# Editing a minibinder against MutT

The target is DNA mismatch repair protein MutT from the Rhizobium/Agrobacterium group, possibly a single domain of it: MLTSNISEWPAERAIFPVLHVDLRVVDALHPYALAERARIAANWDEEFAANPALYDNPMLLPRAVTISDGVISGETHVVPYSAFLLWRKTRPVTSAIHLFSLPVIVSSDGAVVAIRMGGHTSNPGRVYCAAGSLDPGDIRDGVCDLDGNMAREVMEETGLALADARSVSGFHALHDRGVITVFRVYHFAETAEQLIERIAAHIAVDPEPEIDEALAIRNADPGQHPYLPFMPLILEWVFAHMR

The starting design is a 70-residue helical minibinder: MSDLQFLIEFMYSHGKGRPSRKSKRIFLAFYFKGEDIAVRLREAYEKSGLSYADFIDSMSDEELEEFLRR

The predicted pose of the binder on its target:
Amino acid sequence: MLTSNISEWPAERAIFPVLHVDLRVVDALHPYALAERARIAANWDEEFAANPALYDNPMLLPRAVTISDGVISGETHVVPYSAFLLWRKTRPVTSAIHLFSLPVIVSSDGAVVAIRMGGHTSNPGRVYCAAGSLDPGDIRDGVCDLDGNMAREVMEETGLALADARSVSGFHALHDRGVITVFRVYHFAETAEQLIERIAAHIAVDPEPEIDEALAIRNADPGQHPYLPFMPLILEWVFAHMR
Amino acid sequence: MSDLQFLIEFMYSHGKGRPSRKSKRIFLAFYFKGEDIAVRLREAYEKSGLSYADFIDSMSDEELEEFLRR
């Protein structure tokens, strides 16, 4: 039976602390992806026709996730990205769950440094923290390496090294309609202007940039930018807890 | 090692954190067309005596297409 324990979690959209995440990779095809094989292929043809910049890369999609005593635990599978695209459209949370990690970069002058997605991406024009799906390259000893994923995605998209942060928070998370966002706050020694300048230099030399620009966000007003759905909640929390 | 585990290791054989275009196509064919592809790939790889990376690099686009057709 394909079930999620998401209903036993804290309230949706509420942020809560996480001690660690233990997602184990299952050596089997994802039951949802097998059951929906034909619909996944048909939806991919439609999505690709509408956005030829999409690519059907392997990624990790959990089947079942639980929380107990501050530990998020579960089983995840390697699937084609096209399986996630159908899942995201229909949200069958009893069949699969989406989990990803989000590095929140905070400058020395107290801004959240975010990015705006390019027009040739899966979320064109949207604003969020540089991040991406977990993929098989993030598997370490059969378990997902969330910190490694965050560092890789930030380096690829922005040119920043998360290892250069002067401090890093513990994990926090929220969930909304079967998507679990696990985030950490990385405090950098540079000002927002310095970080944005570095990201702009990276974009300028990237032959295939995924982001248009970096932005300094200095308050939690959700109306400032076309945020992805989790961003306003995270911004509110970060600005309340940074002091 | 299972066929799925073999394909995952095969995709990431270059150690770059990204799969090659050829290995991605083999993964998708396995996922949508069946397990036979992993068995055939493993047999060809073992016969070659090459590393994963060298084996993938040795496969032309035409050889890949013929491989996937079966």
């Amino acid at each position: 039976m394909l079930t999620s324990n998401i209903s036993e979690w804290p309230a949706e959209r509420a942020i809560f602390p996480v001690l660690h995440v233990d997602l184990r990779v299952v050596d089997a095809l994802h039951p949802y992806a097998l059951a929906e094989r034909a619909r996944i292929a048909a939806n991919w043809d439609e999505e690709f026709a509408a956005n030829p910049a999409l690519y059907d890369n392997p990624m990790l999609l959990p089947r079942a996730v639980t929380i107990s005593d501050g530990v998020i635990s579960g089983e995840t599978h390697v699937v084609p990205y096209s399986a996630f695209l159908l899942w995201r459209k229909t949200r069958p949370v009893t069949s699969a769950i989406h989990l990803f990690s989000l590095p929140v970069i905070v400058s020395s002058d107290g801004a959240v440094v975010a990015i705006r997605m390019g027009g040739h991406t899966s979320n064109p024009g949207r604003v969020y923290c540089a991040a991406g799906s977990l993929d098989p390259g993030d598997i370490r000893d059969g378990v997902c390496d969330l910190d490694g994923n965050m560092a890789r995605e930030v380096m690829e998209e922005t040119g920043l090294a998360l290892a250069d942060a002067r401090s890093v928070s513990g994990f926090h998370a929220l969930h909304d309609r079967g998507v679990i966002t696990v985030f950490r706050v990385y405090h950098f020694a540079e000002t927002a202007e310095q970080l944005i300048e570095r990201i702009a230099a990276h974009i300028a030399v990237d032959p295939e940039p995924e982001i248009d620009e970096a932005l300094a966000i200095r308050n939690a007003d959700p109306g400032q930018h076309p945020y992805l759905p989790f961003m306003p909640l995270i911004l509110e929390w970060v600005f309340a807890h940074m002091r | 090692m299972s066929d799925l585990q073999f394909l995952i290791e095969f995709m990431y054989s270059h150690g770059k954190g990204r799969p090659s275009r050829k290995s991605k196509r083999i993964f998708l064919a396995f996922y949508f067309k069946g397990e036979d592809i992993a068995v055939r790939l493993r047999e060809a790889y073992e016969k070659s005596g090459l590393s994963y990376a060298d084996f993938i690099d040795s496969m032309s686009d035409e050889e890949l297409e013929e491989f996937l057709r079966r």

The site includes a strand patch formed by target P58, V78, V79 and P80, flanked by target loops D27–H30, Y55–N57 and D135–G137 and by a helix bearing target A33, R37 and I40. The binder meets it mainly with helices 1 and 2.

All structures and contacts here, and every gain, loss or tie, are estimates from computation rather than measurements. Each trial edits the best design so far, called the template, and is compared with it.

## 1. L28N

Binder L28, in helix 2, packs against target D56. Replacing it with asparagine makes no appreciable difference to the score, and the template stays. N28 hydrogen-bonds to both the side chain and the backbone of target D56, so the polar contacts seem to be worth about as much as the packing they replace.

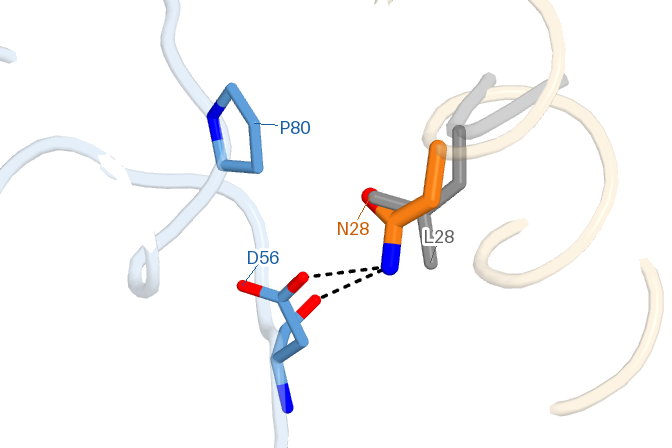
L28N near target D56 and P80, with the old side chain in gray, the new one in orange and target residues in blue. Only one of the repeated predictions is pictured each time, with dashes for its possible hydrogen bonds; the text goes by what most predictions agree on, which may be fewer bonds.

## 2. Y12D

In helix 1, binder Y12 rests on target P136 and G137. Aspartate here is computed to be unfavorable and is not kept. The complex has no reliable model, but a short, charged side chain is probably a poor substitute for a ring lying against proline and glycine.

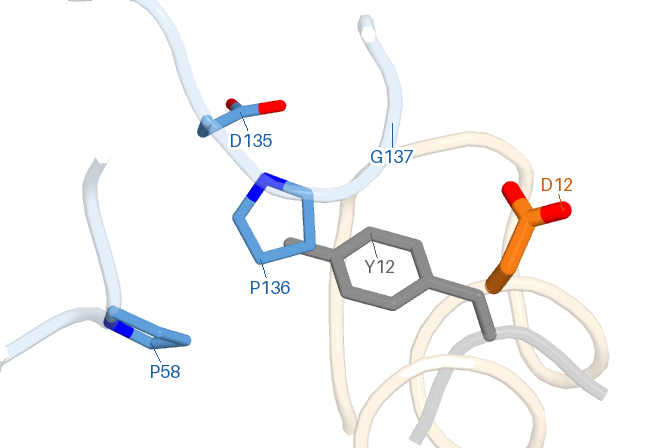
Y12D with target P58, D135, P136 and G137.

## 3. K24R

Binder K24, in helix 2, hydrogen-bonds to target N57 and packs against target N57 and P58. The change to arginine is predicted to boost binding and enters the template. R24 keeps the hydrogen bond and now lies along target D56 and N57. Its flat, positively charged guanidinium group may suit this polar, acidic loop better than lysine's amine.

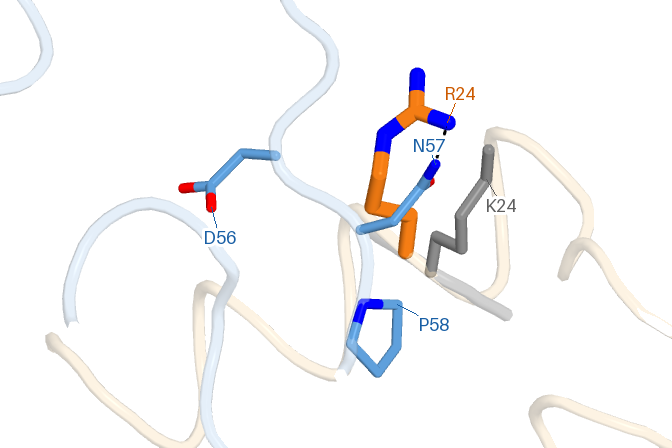
K24R beside target D56, N57 and P58.

## 4. R21E

This edit reverses the charge of binder R21, a helix 2 residue with no lasting target contact. The result is superior by the score and becomes the template. E21 hydrogen-bonds to target Y55, while binder R24 gains hydrogen bonds to target Y55 and the D56 backbone. Lying one helical turn from the arginine, the glutamate may help orient it as well as making its own contact.

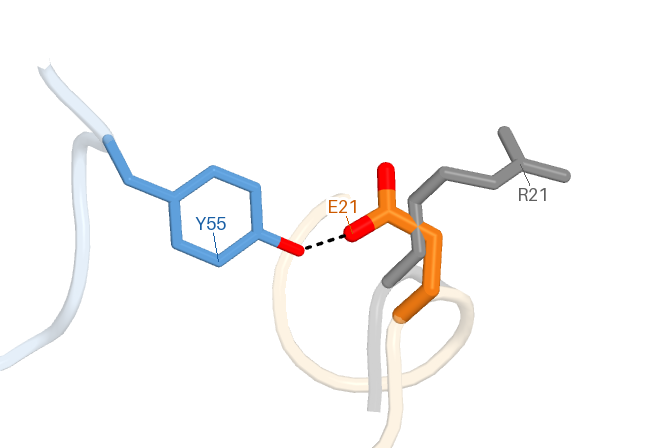
R21E beside target Y55.

## 5. L28F

Binder L28, still against target D56, now becomes phenylalanine. Predicted binding is greatly diminished, and the leucine stays. F28 also packs on target D56, but binder E21 loses its hydrogen bond to target Y55. Since the similarly sized asparagine is tolerated, the likely problem is bulk that disturbs how helix 2 sits on the loop.

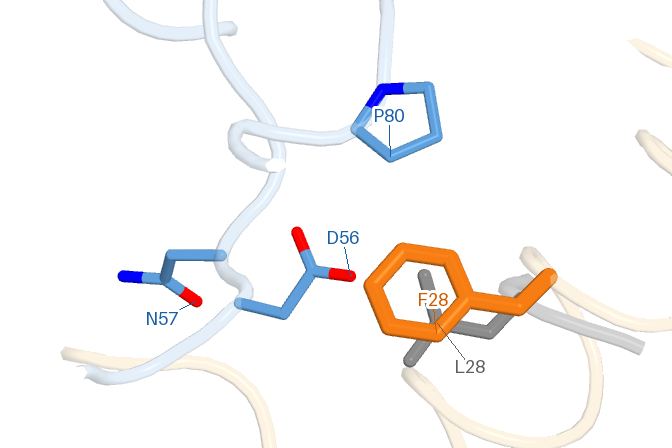
L28F with target D56, N57 and P80.

## 6. I8Y and F27R

Binder I8, in helix 1, touches target V78, and binder F27, in helix 2, covers target P58, V78, V79 and P80. Edited together, they give a design far inferior by the score, which is discarded. No dependable binding pose emerges. Arginine would bring a charge onto a nonpolar patch and tyrosine could crowd it, though the effects cannot be separated.

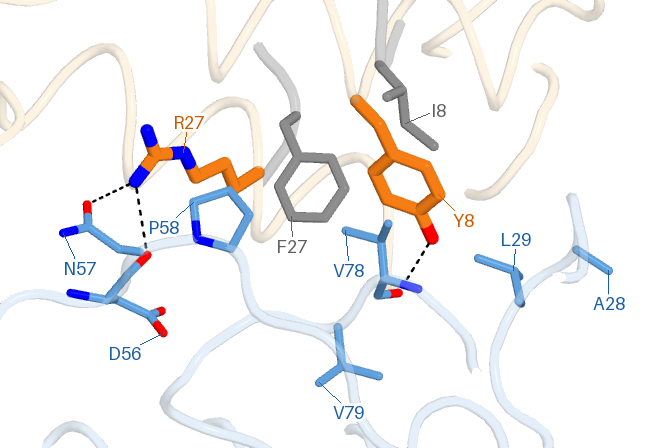
I8Y and F27R with target A28, L29, D56, N57, P58, V78 and V79.

## 7. L41A and F67L

Neither binder L41 in helix 3 nor binder F67 in helix 5 has a steady contact with the target. Shrinking both is computed to be favorable, and the pair is carried forward. The new side chains also stay off the target, so contacts do not explain the gain. An effect on the binder's own packing is possible, and neither edit can be credited alone.

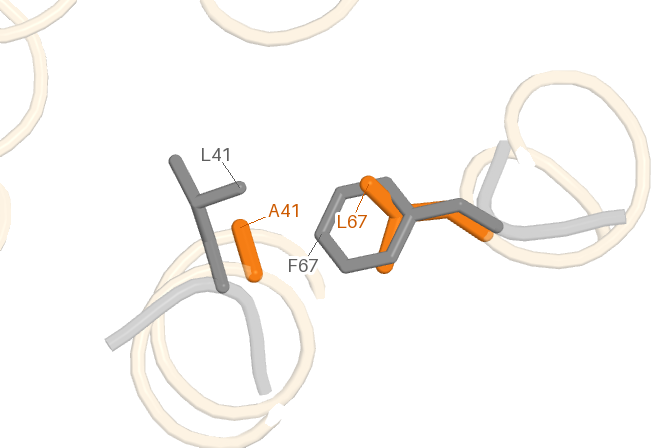
L41A and F67L, with no target residue near enough to draw.

## 8. R24M and F27H

Binder R24 packs on target Y55 and N57 and hydrogen-bonds to target Y55 and the D56 backbone, while binder F27 covers the strand patch. Substituting methionine and histidine is predicted to diminish binding sharply, so both original residues stay. The binder can no longer be placed with confidence. Methionine cannot supply arginine's hydrogen bonds, and histidine is smaller and more polar than phenylalanine; either or both could be responsible.

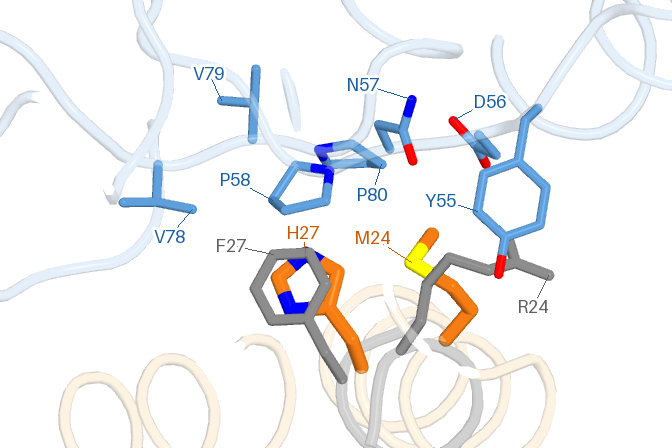
R24M and F27H with target Y55, D56, N57, P58, V78, V79 and P80.

## 9. L4E and F32E

Binder L4, in helix 1, packs on target A28 and L29, and binder F32, in helix 2, on target R37, I40 and P80. Glutamate at both positions is computed to be strongly unfavorable and is dropped. The modelled pose is too uncertain to assign contacts. Losing hydrophobic packing in both places probably outweighs any attraction to target R37, though each edit's share is unknown.

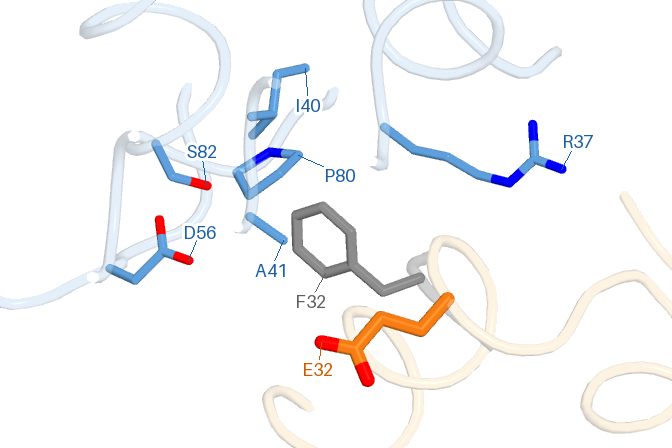
F32E among target R37, I40, A41, D56, P80 and S82.

## 10. Q5R

Binder Q5, in helix 1, lies against target D27. With arginine in its place the design is inferior by the score, and the template is unchanged. R5 makes a backbone hydrogen bond to target D27 but no salt bridge, and binder K16 comes to touch target G137. A nearby acid does not guarantee a charge pair, and these contacts give no clear reason for the loss.

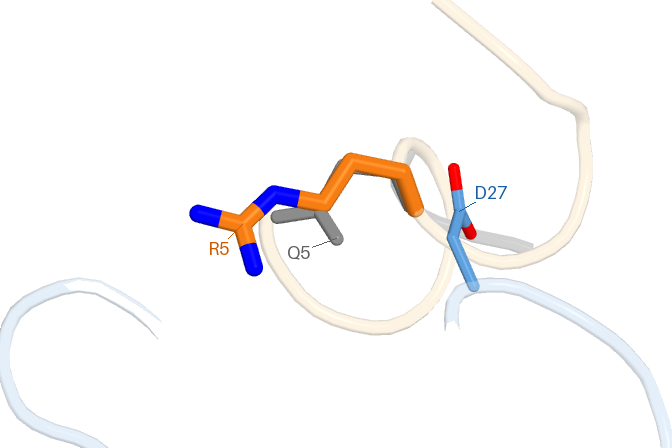
Q5R beside target D27.

## 11. V39I and Y52K

Binder V39 in helix 3 and binder Y52 in helix 4 both lack stable target contacts. Together the edits are predicted to boost binding, and both join the template. Neither I39 nor K52 engages the target. Any benefit is presumably indirect, perhaps through the binder's fold or surface charge, and cannot be assigned to one edit.

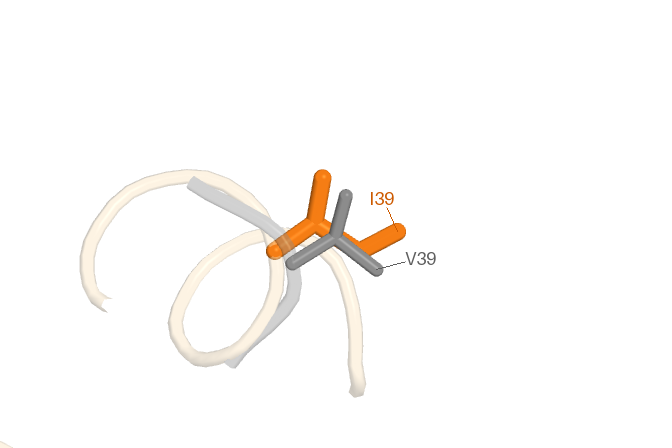
V39I, with no target residue within drawing range.

## 12. D36E

This edit lengthens binder D36, a helix 3 residue with no steady target contact. The computed effect is neutral, so the template stands. E36 remains off the interface, consistent with a conservative swap mattering little here. Elsewhere, binder R18 settles against target Y55 without evident benefit.

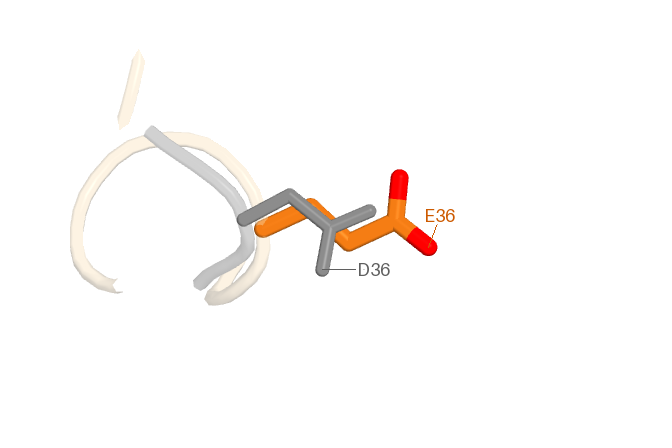
D36E, with no target residue close enough to show.

## 13. L4I and Y12F

Binder L4 packs on target D27, A28 and L29, and binder Y12 on target P136 and G137. By the score, the doubly edited design is far inferior, and it is set aside. I4 and F12 touch the same target residues as before, so the contacts leave the drop unexplained. Isoleucine's branching near the backbone or the missing tyrosine hydroxyl might matter, but neither edit is tested alone.

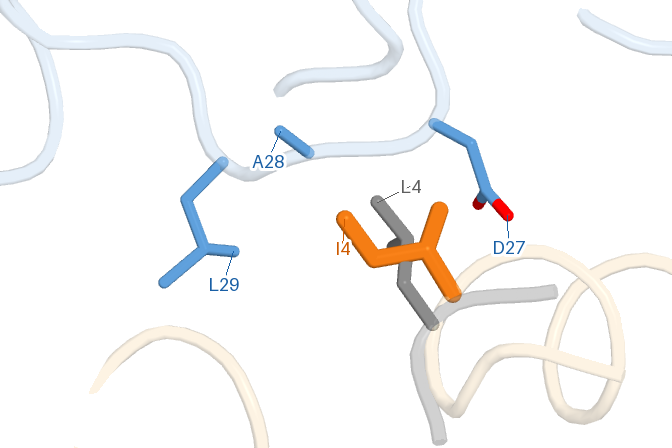
L4I with target D27, A28 and L29.

## 14. R24Y

Tyrosine replaces binder R24, which hydrogen-bonds to target Y55 and the D56 backbone and packs on target Y55 and N57. Predicted binding diminishes, and arginine is retained. Y24 packs along target D56, N57 and P58, hydrogen-bonding to D56 and the N57 backbone, and binder R18 reaches target Y55. However, binder E21 loses target Y55, binder F27 loses target P58, and binder L28 loses target D56. The ring seems to win its contacts at its neighbors' expense.

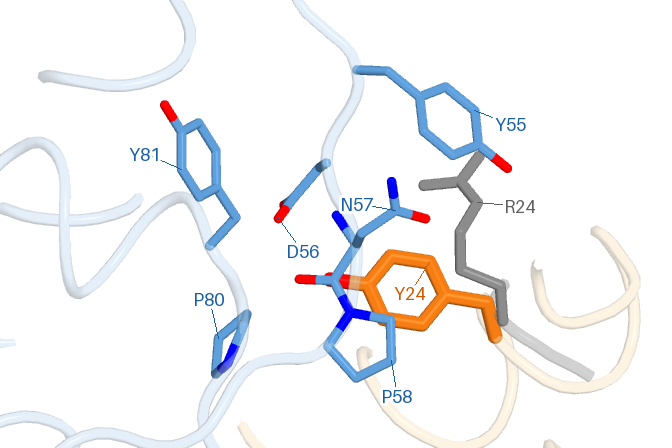
R24Y with target Y55, D56, N57, P58, P80 and Y81.

## 15. S23A

Binder S23 sits in helix 2 without a persistent target contact. Alanine leaves predicted binding essentially unchanged and is not adopted. A23 does not engage the target either, suggesting that the serine hydroxyl contributes little.

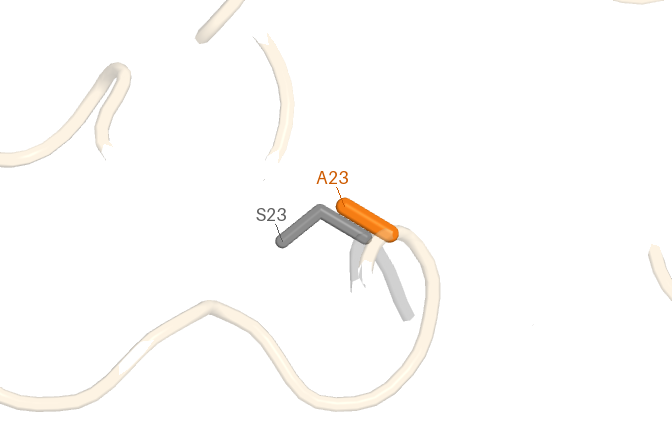
S23A, with no target residue near enough to include.

## 16. R24Q

Binder R24, with its contacts to target Y55, D56 and N57, now becomes glutamine. The edit is computed to be unfavorable and is not kept. Q24 still hydrogen-bonds to target Y55 and the D56 backbone, and binder R18 packs on target Y55. Yet position 24 no longer touches target N57, binder E21 loses its bond to target Y55, and binder F27 leaves target P58. Given that lysine and tyrosine also fall short, arginine's reach, shape and charge probably matter together.

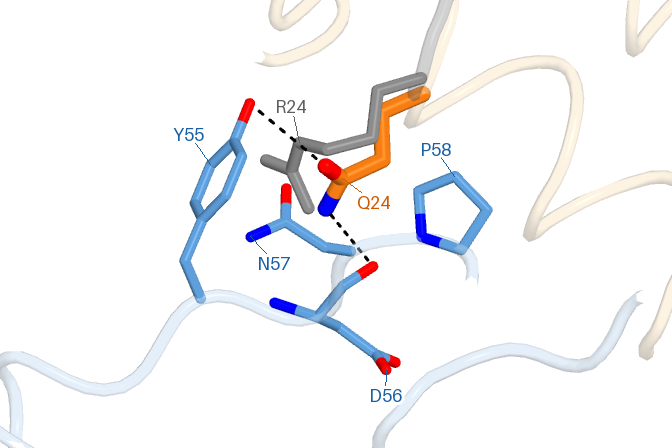
R24Q with target Y55, D56, N57 and P58.

## 17. M11Y and R18I

Binder M11, in helix 1, packs on target P58, and binder R18, in the following loop, only grazes target Y55. The combination is inferior by the score, leaving the template as it is. Y11 keeps the contact with target P58, while I18 has no steady partner. Binder I8 shifts from target V78 to P136, binder P19 loses target P58, and binder R24 loses target N57. Binder K16 gains a hydrogen bond to the target G137 backbone, and binder Y31 reaches target V78. The larger ring may force this rearrangement, but R18I could also contribute.

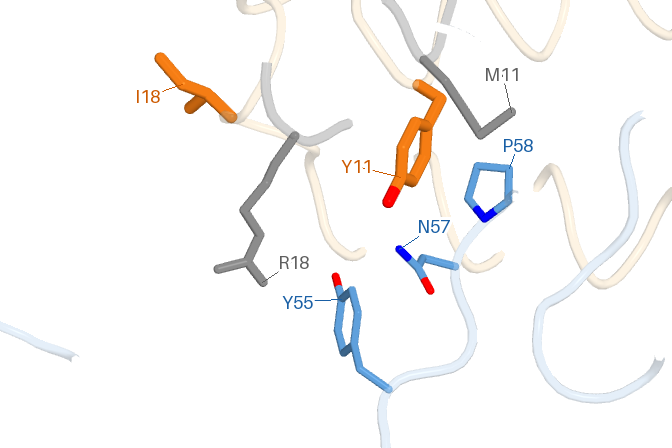
M11Y and R18I with target Y55, N57 and P58.

## 18. K16E

Binder K16, in the loop after helix 1, sits close to the like charge of target R140. Reversing its charge is computed to be about neutral, and the lysine remains. E16 does form a salt bridge with target R140. At the edge of the site, such a pair may be too exposed to water to add much.

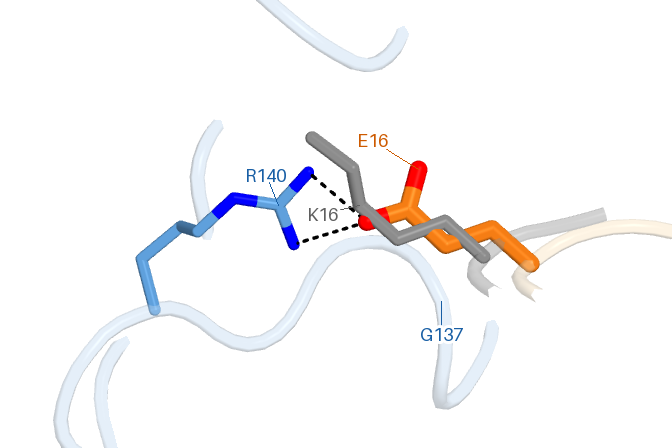
K16E near target G137 and R140.

## The final design

The best design carries R21E, K24R, V39I, L41A, Y52K and F67L: MSDLQFLIEFMYSHGKGRPSEKSRRIFLAFYFKGEDIAIRAREAYEKSGLSKADFIDSMSDEELEELLRR

It is far superior to the starting design by the score, and its interface is predicted with confidence.

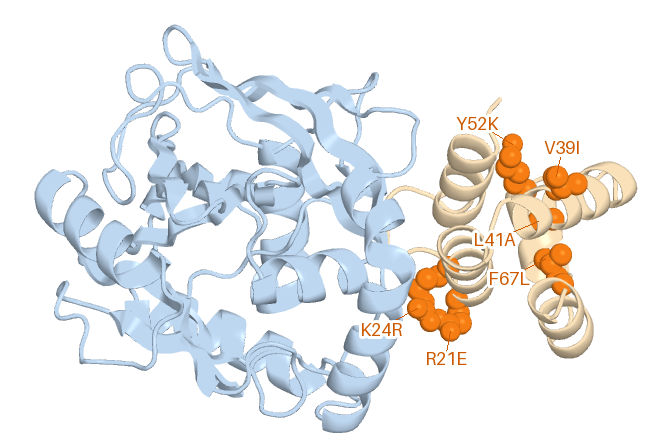
The final complex, with the target in pale blue, the binder in pale orange and the side chains that differ from the start as orange spheres.

## What the target wants from a binder

The predictions favor a hydrophobic, aromatic center. Binder F27 covers target P58 and V78–P80, supported by binder I8, M11 and P19, while binder F32 meets target R37, I40 and P80. Binder F30 and Y31 pack on target L29, and Y31 also hydrogen-bonds to the target backbone, though neither is varied here. Binder L4 on target D27–L29 and binder Y12 on target P136 and G137 complete the surface.

At the target Y55–N57 loop, the predictions favor arginine at binder position 24, glutamate at 21, and a medium-sized residue such as leucine or asparagine at 28. Paired edits away from the interface can also help, for reasons the contacts do not reveal.

They disfavor phenylalanine at binder position 28, aspartate at 12, arginine at 5, and tyrosine or glutamine at 24. Polar or charged replacements at 4, 27 and 32 look risky, as do tyrosine at 8 or 11 and even the conservative L4I with Y12F, although that evidence comes only from paired edits. An added hydrogen bond or salt bridge does not by itself ensure better predicted binding, particularly when neighboring contacts are lost.